The target is a TIR domain-containing protein from unclassified Methanosarcinales.

Target sequence: MNKNLDAKVFAEKLKKLTSKNEVERRFKVFISHNSKDDAIACQLRNLLVVIPEMDVILDVCSFEVGEPLPERIVGDIKGCDCFVVFLTKNAEKSGWVNQEIGVAINADIKIIPIVEEGVCLALLEGRKYISLECGEAILDAFRTICDYHTKYENEW

Starting antibody Fv, numbered sequentially along each chain: VH: QVQLQESGPGLVKPSETLSVTCTVSGGSVSSIGQVWGWIRQPPGKGLEWIGSIYHSVFPKYNPSLKSRVTISVDTSKNQFSLKLSSVTAADTAVYYCARARVANDDDYPNRAIPFFAHWGQGTLVTVSS VL: DIQMTQSPSTLSASVGDSVTITCRASQSISNYLAWYQQKPGKAPKLLIYKASSLQSGVPSRFSGSGSGTEFTLTISSLQPDDFATYYCQQSRRMAQTFGQGTKLEIK

Co-folded model of the target and the binder:
Amino acid sequence: MNKNLDAKVFAEKLKKLTSKNEVERRFKVFISHNSKDDAIACQLRNLLVVIPEMDVILDVCSFEVGEPLPERIVGDIKGCDCFVVFLTKNAEKSGWVNQEIGVAINADIKIIPIVEEGVCLALLEGRKYISLECGEAILDAFRTICDYHTKYENEW
Amino acid sequence: QVQLQESGPGLVKPSETLSVTCTVSGGSVSSIGQVWGWIRQPPGKGLEWIGSIYHSVFPKYNPSLKSRVTISVDTSKNQFSLKLSSVTAADTAVYYCARARVANDDDYPNRAIPFFAHWGQGTLVTVSS
Amino acid sequence: DIQMTQSPSTLSASVGDSVTITCRASQSISNYLAWYQQKPGKAPKLLIYKASSLQSGVPSRFSGSGSGTEFTLTISSLQPDDFATYYCQQSRRMAQTFGQGTKLEIK
């Protein structure tokens, strides 16, 4: 049995315990969407914000102008526990939504795609997703996020 | 205006399951955006939050009770219920159902502040041999 | 868990007095604090939410203040109807917890 591996696992658990005791921990959900999808994205936000210890970052992606993401947005994605993206036909054309997905992938953030029929998954190919055409897609997304939040609480 | 009424068994034997039901009138128990809670008060003592159910589908429970508690919704009867298993005399209390409302956090627009704005009258459940 | 500690446990006062009840949280809860009034045999009634916002229908002689870890409920010009038990409650973190209560008695 390798004591160095056991010590690394122990150090990671101790780090989580110390973080819990010294700094307020909130579960952060970043919602990526195109501005034309504000209404449906806000529906999901409104379900989530009433849950204690949950922060929702609802960032509206403007019309694409070819600019890189602001450092603030990159930091918000890297700092979140869960990245939710509405992959609609509106979002498919958005350079900013695609850049936000790239940041989340590179940071190894949990990604929950909500996908409109006929949209190319691109960077998210092969991942499990929620179909937007499902009659309760928003409630299914809410349940998925909450299940992950529960696992988050239990890990420490 | 939303009104809440608890109904319970009155007396439960030790080790059995306590069950209390809240009947909602003047609104739907299953409406999206609703937060329903259970709070108890042992005789002569303070209030203890038992748990809440969010949007009729997602319960959160007090960690001290979570292994024994279930909150559920019956949309056909417009009710939500509390079950507490393996009861002891320490579970003797008045059981209240309540509706939480939320206020915006002025500093963080993507956060909400919950509070229990509407309460039922309470029902006493005694755990005794 | 966040422990909520109220002081005093019992407070005696006369009609017309002004009183202050204190609630302390073991960790910062920002302004995620509510105050409730409870009379014997009755359910709690919400008075204050967001530490300082007055619930509709509650008389303006009730006021709340504080943020972080220390909060106060002030009742100015006590009326006979104000003699009851008062509870604070935090909603910032699980478990949502109540203070142990402050009983306000007529002198």

All structures and binding effects described here come from computation, and none has been measured.

The first variant changes VH Pro109 to Lys and VH Ala112 to Pro, and is expected to be a much weaker binder. In the starting design, these CDR-H3 residues form hydrogen bonds through their backbones, VH Pro109 to target Arg45 and VH Ala112 to the backbone of target Val49. Proline has no amide hydrogen and restricts backbone shape, so relocating it may disrupt the loop. The variant cannot be placed reliably on the target, leaving its contacts unknown.

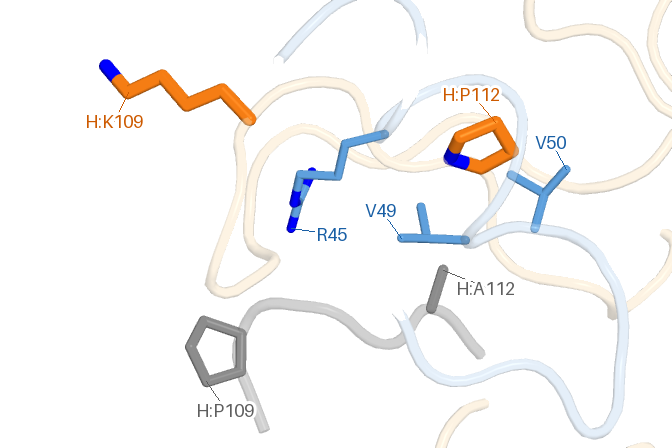
VH Pro109 to Lys and VH Ala112 to Pro are overlaid on the earlier pose near target Arg45, Val49 and Val50, with old side chains gray, new ones orange and target residues blue. Each close-up shows one of several predicted models, with close polar atoms joined by dashes; only those that persist from model to model count as bonds in the text.

Changing VH Tyr54 to Arg and VL Ser91 to Arg is predicted to destabilize the complex greatly. The CDR-H2 tyrosine lies against target Val50, Ile51 and Pro52, while the CDR-L3 serine just grazes Pro52. This nonpolar patch probably offers little compensation for burying charged groups, although the model again finds no trustworthy binding mode.

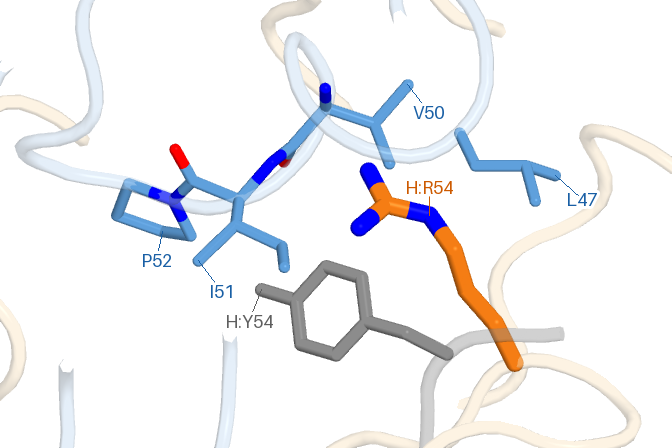
VH Tyr54 to Arg is overlaid on the earlier pose beside target Val50, Ile51 and Pro52.

The pair VH Ile32 to Val and VH Pro114 to Val is computed to be favorable, and becomes the best design so far. The shorter CDR-H1 side chain touches target Leu47 more lightly, and VH Val114 brushes target Val50, where proline had no steady contact. Elsewhere, VH Lys66 gains a hydrogen bond to target Asn154. These small changes do not clearly explain the gain.

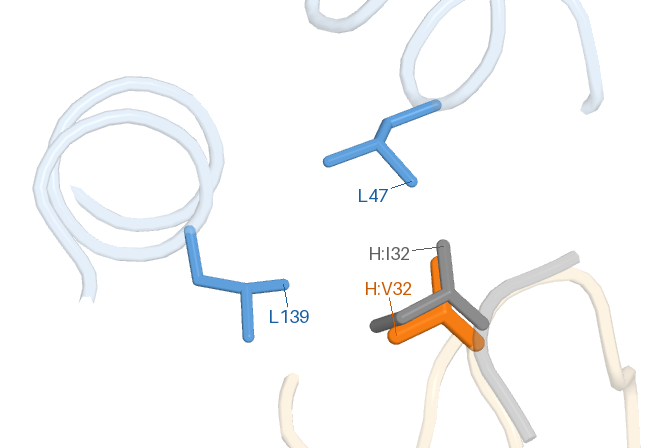
VH Ile32 to Val is shown with target Leu47 and Leu139.

With VH Arg111 to Gln and VL Arg93 to His, predicted binding is essentially unchanged, and the variant is set aside. The arginines form salt bridges with target Asp55 and Glu53, respectively, but VH Arg111 also sits near the like charge of target Arg26. Glutamine instead hydrogen-bonds to Arg26 and the backbone of target Val49 and Ile51, and histidine to target Glu24. New hydrogen bonds and reduced repulsion may offset the lost ion pairs.

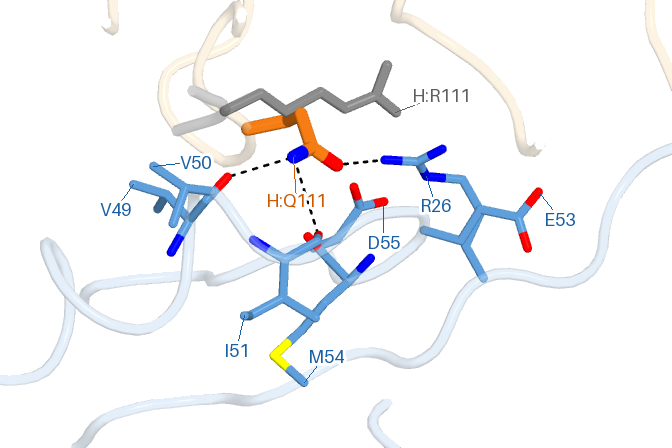
VH Arg111 to Gln is shown with target Arg26, Val49, Ile51 and Asp55.

A variant combining VH Lys60 to Tyr, VL Arg92 to Tyr and VL Met94 to Leu is predicted to stabilize the complex substantially, and all three substitutions are carried forward. In CDR-H2, VH Tyr60 trades a salt bridge with target Glu153 for packing against target Ile51, Cys146 and His149, plus a hydrogen bond to His149. VL Tyr92 gives up a salt bridge with target Glu24 but removes a positive charge near Arg26. VL Leu94 keeps the backbone hydrogen bond to target Glu53 and extends its packing to Ile51 and His149. Greater burial of nonpolar surface is a plausible cause, though no single substitution can take the credit.

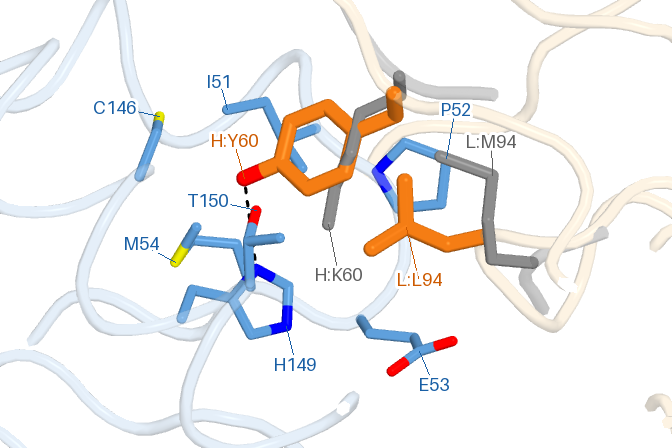
VH Lys60 to Tyr and VL Met94 to Leu are shown among target Ile51, Pro52, Glu53, Cys146 and His149.

Substituting VH Phe58 to Ile, VL Gln27 to Lys and VL Arg93 to Lys is computed to be highly unfavorable. The CDR-H2 phenylalanine rests on target Cys146 and Asp147, whereas isoleucine contacts Phe142, Arg143 and Cys146, and nearby VH Tyr60 loses its packing on Cys146 and His149. VL Lys93 retains the salt bridge to target Glu53 but not one to Glu153, and VL position 27 stays clear of the target. Disturbed packing along the target helix may account for much of the loss.

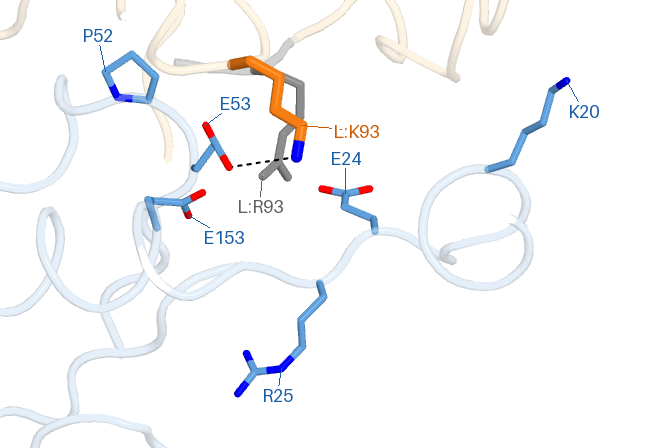
VL Arg93 to Lys is shown with target Glu24, Glu53 and Glu153.

The variant with VH Val35 to Pro, VH Phe58 to Tyr and VH Tyr60 to His is expected to be a far weaker binder. VH Tyr58 adds hydrogen bonds to target Thr150 and the Cys146 backbone. VH His60, however, only skims target Thr150 and Glu153, giving up the contacts with Ile51, Cys146 and His149, so the smaller ring may not fill the site. VH Pro35 loses a faint contact with target Val50 and could also strain CDR-H1.

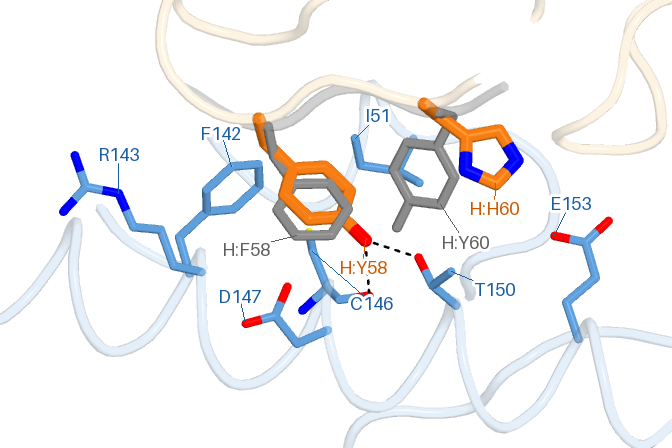
VH Phe58 to Tyr and VH Tyr60 to His are shown with target Ile51, Phe142, Cys146, Thr150 and Glu153.

Pairing VH Tyr60 to Asp with VL Ser91 to Arg is predicted to destabilize the complex severely. The short, charged aspartate replaces none of the tyrosine's contacts. VL Arg91 reaches target Pro52 and hydrogen-bonds to the Val50 backbone, but the antibody shifts and VH Tyr54 loses contact with Pro52. Both an emptied site and crowding by arginine could contribute.

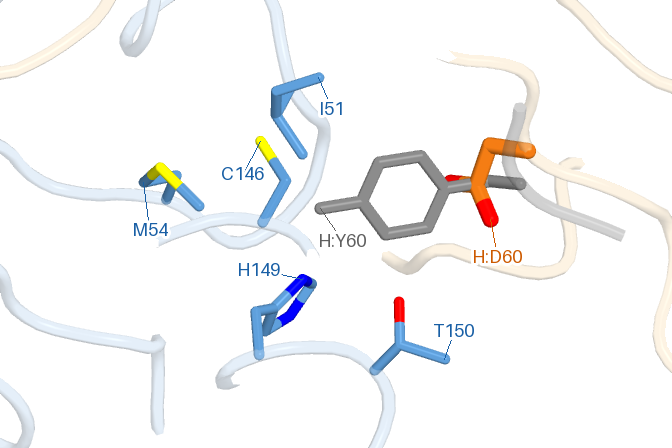
VH Tyr60 to Asp is shown with target Ile51, Cys146 and His149.

VH Tyr60 to Asn, together with VL Leu94 to Phe, is computed to be strongly unfavorable. Phenylalanine preserves the leucine's contacts with target Ile51, Pro52, Glu53 and His149, while asparagine makes no lasting contact. Since asparagine is neutral, the pattern at VH position 60 suggests a need for size and ring surface, beyond simply avoiding charge.

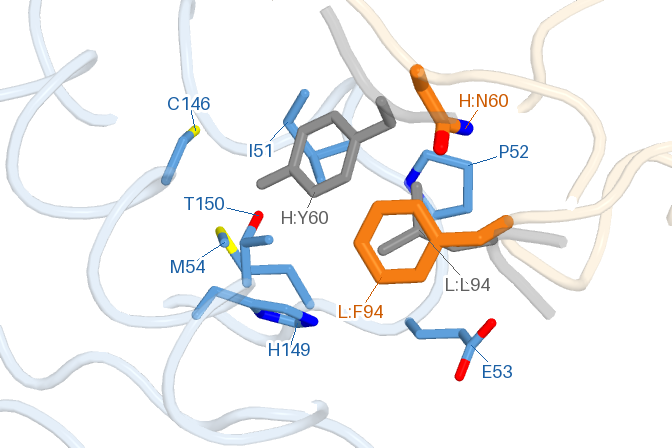
VH Tyr60 to Asn and VL Leu94 to Phe are shown around target Ile51, Pro52, Cys146 and His149.

Changing VH Val102 to Ile and VH Val114 to Pro has no clear effect on predicted binding, and neither is kept. Within CDR-H3, isoleucine loses a marginal contact with target Val50, while proline meets target Pro52 just as valine now does. Both positions appear to tolerate modest nonpolar changes.

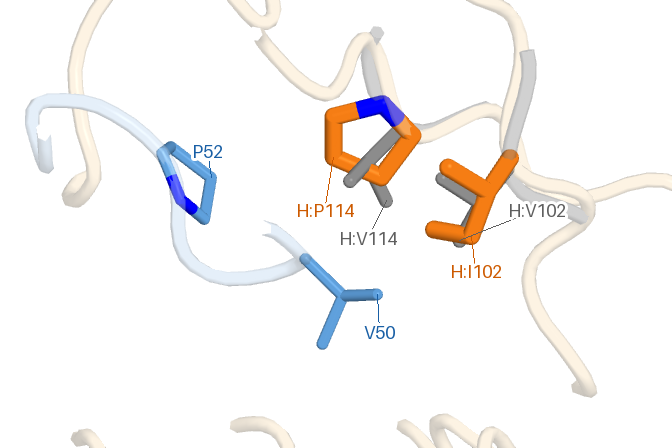
VH Val102 to Ile and VH Val114 to Pro are shown beside target Val50 and Pro52.

The combination of VH Ala112 to Phe and VL Leu94 to Tyr is computed to be about neutral, so the best design so far stands. Phenylalanine contacts target Val49 where alanine met Val50. Tyrosine exchanges the leucine's packing for contact with target Glu153, while the backbone hydrogen bond to Glu53 persists. The larger rings seem to find room without adding a net benefit.

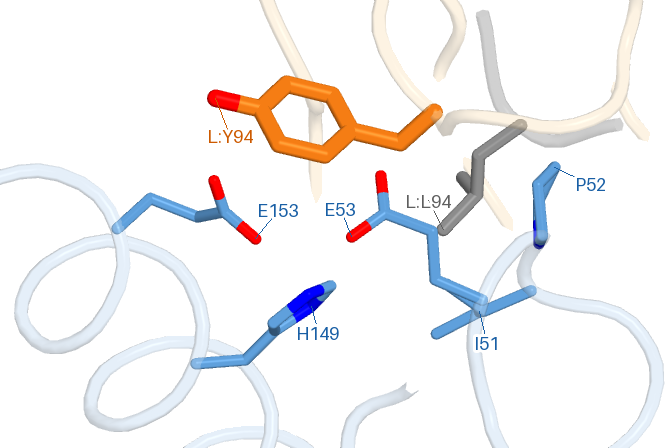
VL Leu94 to Tyr is shown with target Pro52, Glu53, His149 and Glu153.

A variant carrying VH His55 to Asn and VL Leu94 to Met is expected to be a stronger binder, and becomes the best design so far. In CDR-H2, asparagine keeps the histidine's hydrogen bond to the target Leu47 backbone and its packing against Leu47 and Phe142, losing only Val50. Methionine retains target Pro52 and the bond to Glu53 but covers less than leucine did. Meanwhile, VH Val32 settles against Leu47 and VH Val57 against target Leu139. The compact amide may let these neighbors fit more closely, though its effect is not isolated.

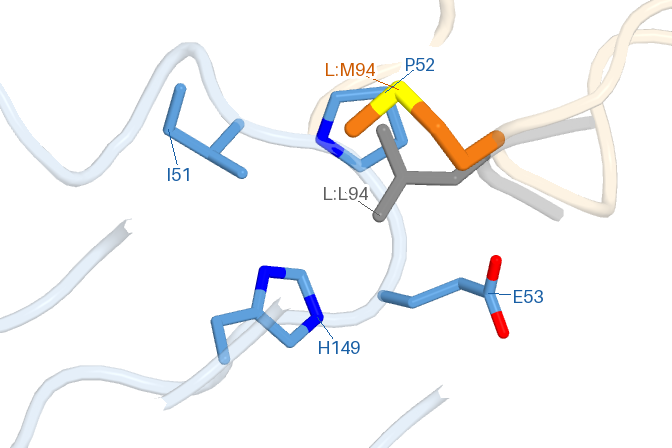
VL Leu94 to Met is shown with target Ile51, Pro52, Glu53 and His149.

Together, VH Tyr108 to His, VH Phe116 to Trp and VL Met94 to Phe are predicted to destabilize the complex. Neither VH position has a steady target contact before or after, and VL Phe94 keeps the methionine's contacts while adding target Glu153. VH Val102 and VH Val114 do lose contact with target Val50 and Pro52, respectively, which hints at an indirect effect on CDR-H3.

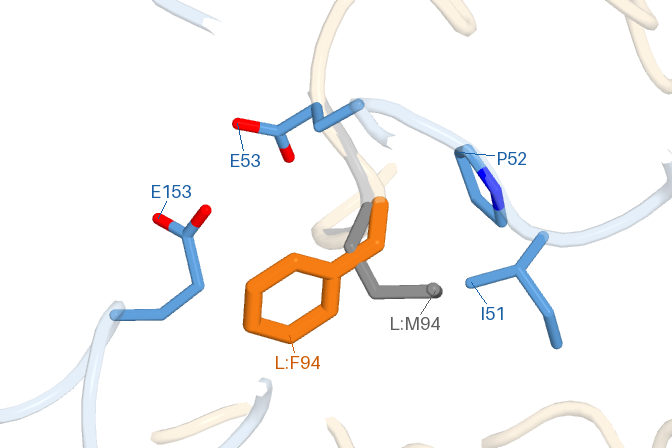
VL Met94 to Phe is shown with target Pro52, Glu53 and Glu153.

With VH Phe58 to Ala and VH Arg111 to Glu, the antibody is expected to be a much weaker binder. The phenylalanine now spans target Arg143, Cys146, Asp147 and Thr150, while alanine reaches only Phe142 and Cys146. Glutamate gains a salt bridge to target Arg26 but faces the like charge of Asp55. Reversing the charge thus seems only to relocate the repulsion, leaving nothing to offset the missing ring.

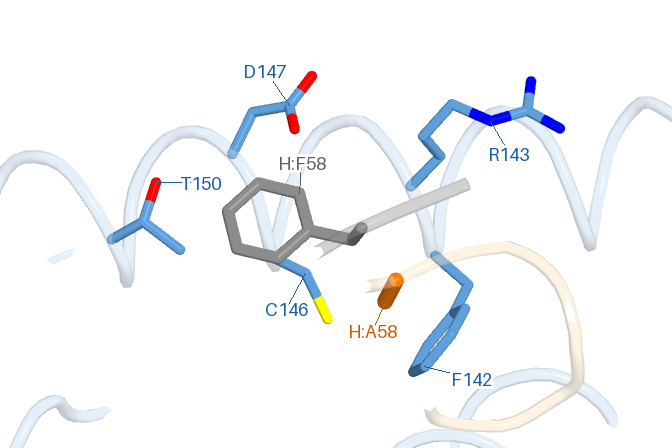
VH Phe58 to Ala is shown with target Phe142, Arg143, Cys146, Asp147 and Thr150.

The substitutions VH Phe58 to Leu, VH Tyr60 to Lys and VH Asn104 to Glu are jointly computed to be very unfavorable. Leucine contacts target Ile51, Phe142 and Cys146, leaving Arg143, Asp147 and Thr150. Lysine restores the salt bridge to target Glu153 at the expense of the tyrosine's packing and hydrogen bond, and VH position 104 remains out of contact. An aliphatic side chain and an ion pair are apparently poor replacements for the two rings.

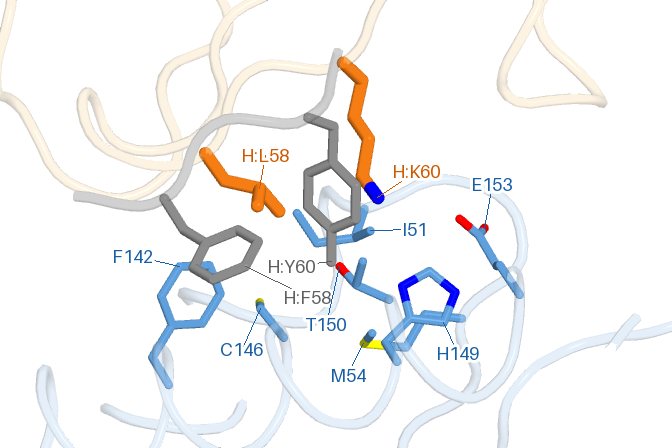
VH Phe58 to Leu and VH Tyr60 to Lys are shown with target Ile51, Phe142, Cys146, His149 and Glu153.

Changing VH Asn55 to Phe and VL Met94 to Asn is predicted to destabilize the complex markedly. Phenylalanine lies against target Leu47, Val50 and Phe142 but cannot hydrogen-bond to the Leu47 backbone as asparagine and histidine do. VL Asn94 keeps the backbone bond to target Glu53 and adds a hydrogen bond to Glu153, yet loses the packing against Pro52. Each position may have lost the kind of chemistry its site favors.

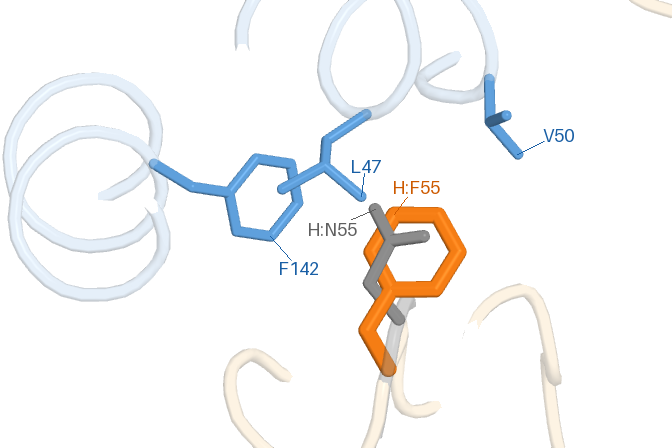
VH Asn55 to Phe is shown with target Leu47, Val50 and Phe142.

VH Val32 to Ile with VH Phe58 to Tyr leaves predicted binding about the same, and is not adopted. Isoleucine meets target Leu47 as valine does. Tyrosine keeps a ring against target Cys146 and Asp147 and adds hydrogen bonds to their backbones and to the Asp147 and Thr150 side chains, perhaps only repaying the cost of displacing water. This tolerance suggests that the earlier loss with VH Tyr58 came from the accompanying substitutions.

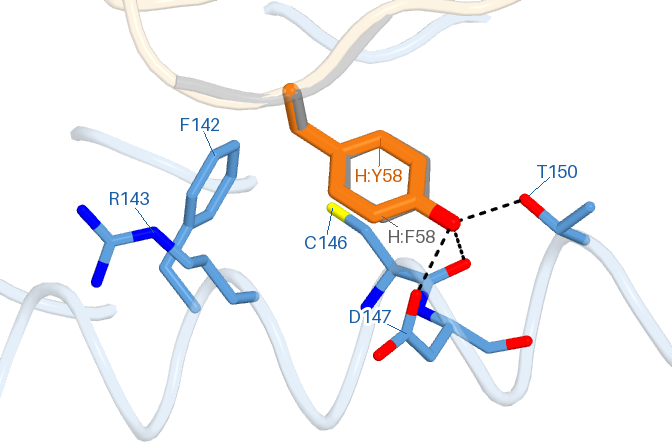
VH Phe58 to Tyr is shown near target Cys146, Asp147 and Thr150, with the old binder overlaid on the new pose.

The best design overall differs from the start by VH Ile32 to Val, VH His55 to Asn, VH Lys60 to Tyr, VH Pro114 to Val and VL Arg92 to Tyr. It is expected to be a far stronger binder than the starting antibody, and its interface is modelled with confidence.

Final sequence: VH: QVQLQESGPGLVKPSETLSVTCTVSGGSVSSVGQVWGWIRQPPGKGLEWIGSIYNSVFPYYNPSLKSRVTISVDTSKNQFSLKLSSVTAADTAVYYCARARVANDDDYPNRAIVFFAHWGQGTLVTVSS VL: DIQMTQSPSTLSASVGDSVTITCRASQSISNYLAWYQQKPGKAPKLLIYKASSLQSGVPSRFSGSGSGTEFTLTISSLQPDDFATYYCQQSYRMAQTFGQGTKLEIK

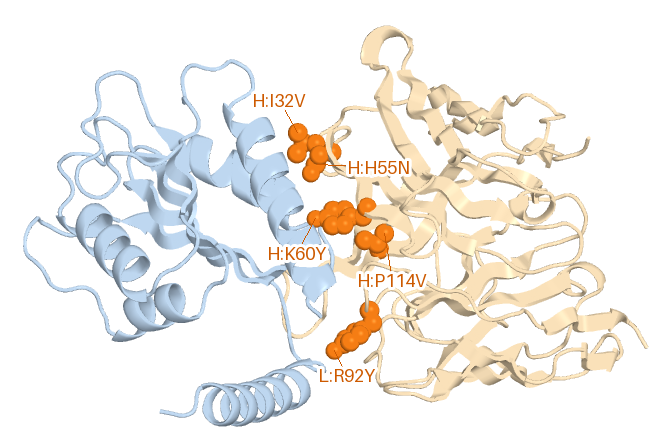
The final complex is shown with the target pale blue, the binder pale orange and the side chains that differ from the start as orange spheres.

The predictions favor a binder that covers the target's Val50–Pro52 loop and the helix running from Leu139 to Thr150, chiefly with CDR-H2. The clearest preferences are tyrosine at VH 60, packed between target Ile51 and His149, and phenylalanine or tyrosine at VH 58, over target Cys146 and Asp147. VH 55 appears to suit a compact hydrogen-bond donor for the target Leu47 backbone, and VH Tyr54 is best retained against the nonpolar loop. Valine or isoleucine at VH 32 and valine at VH 57 complete this surface. VL 94 hydrogen-bonds to target Glu53 through its backbone, with methionine or leucine in the best designs, while the salt bridges from VH 111 and VL 93 look replaceable by hydrogen bonds.

Although these substitutions always came in combination, the predictions argue against smaller or charged residues at VH 60, nonaromatic residues at VH 58, phenylalanine at VH 55, arginine at VH 54 or VL 91, and moving proline from VH 109 to VH 112. On this target, well-placed aromatic packing appears to count for more than additional charge pairs.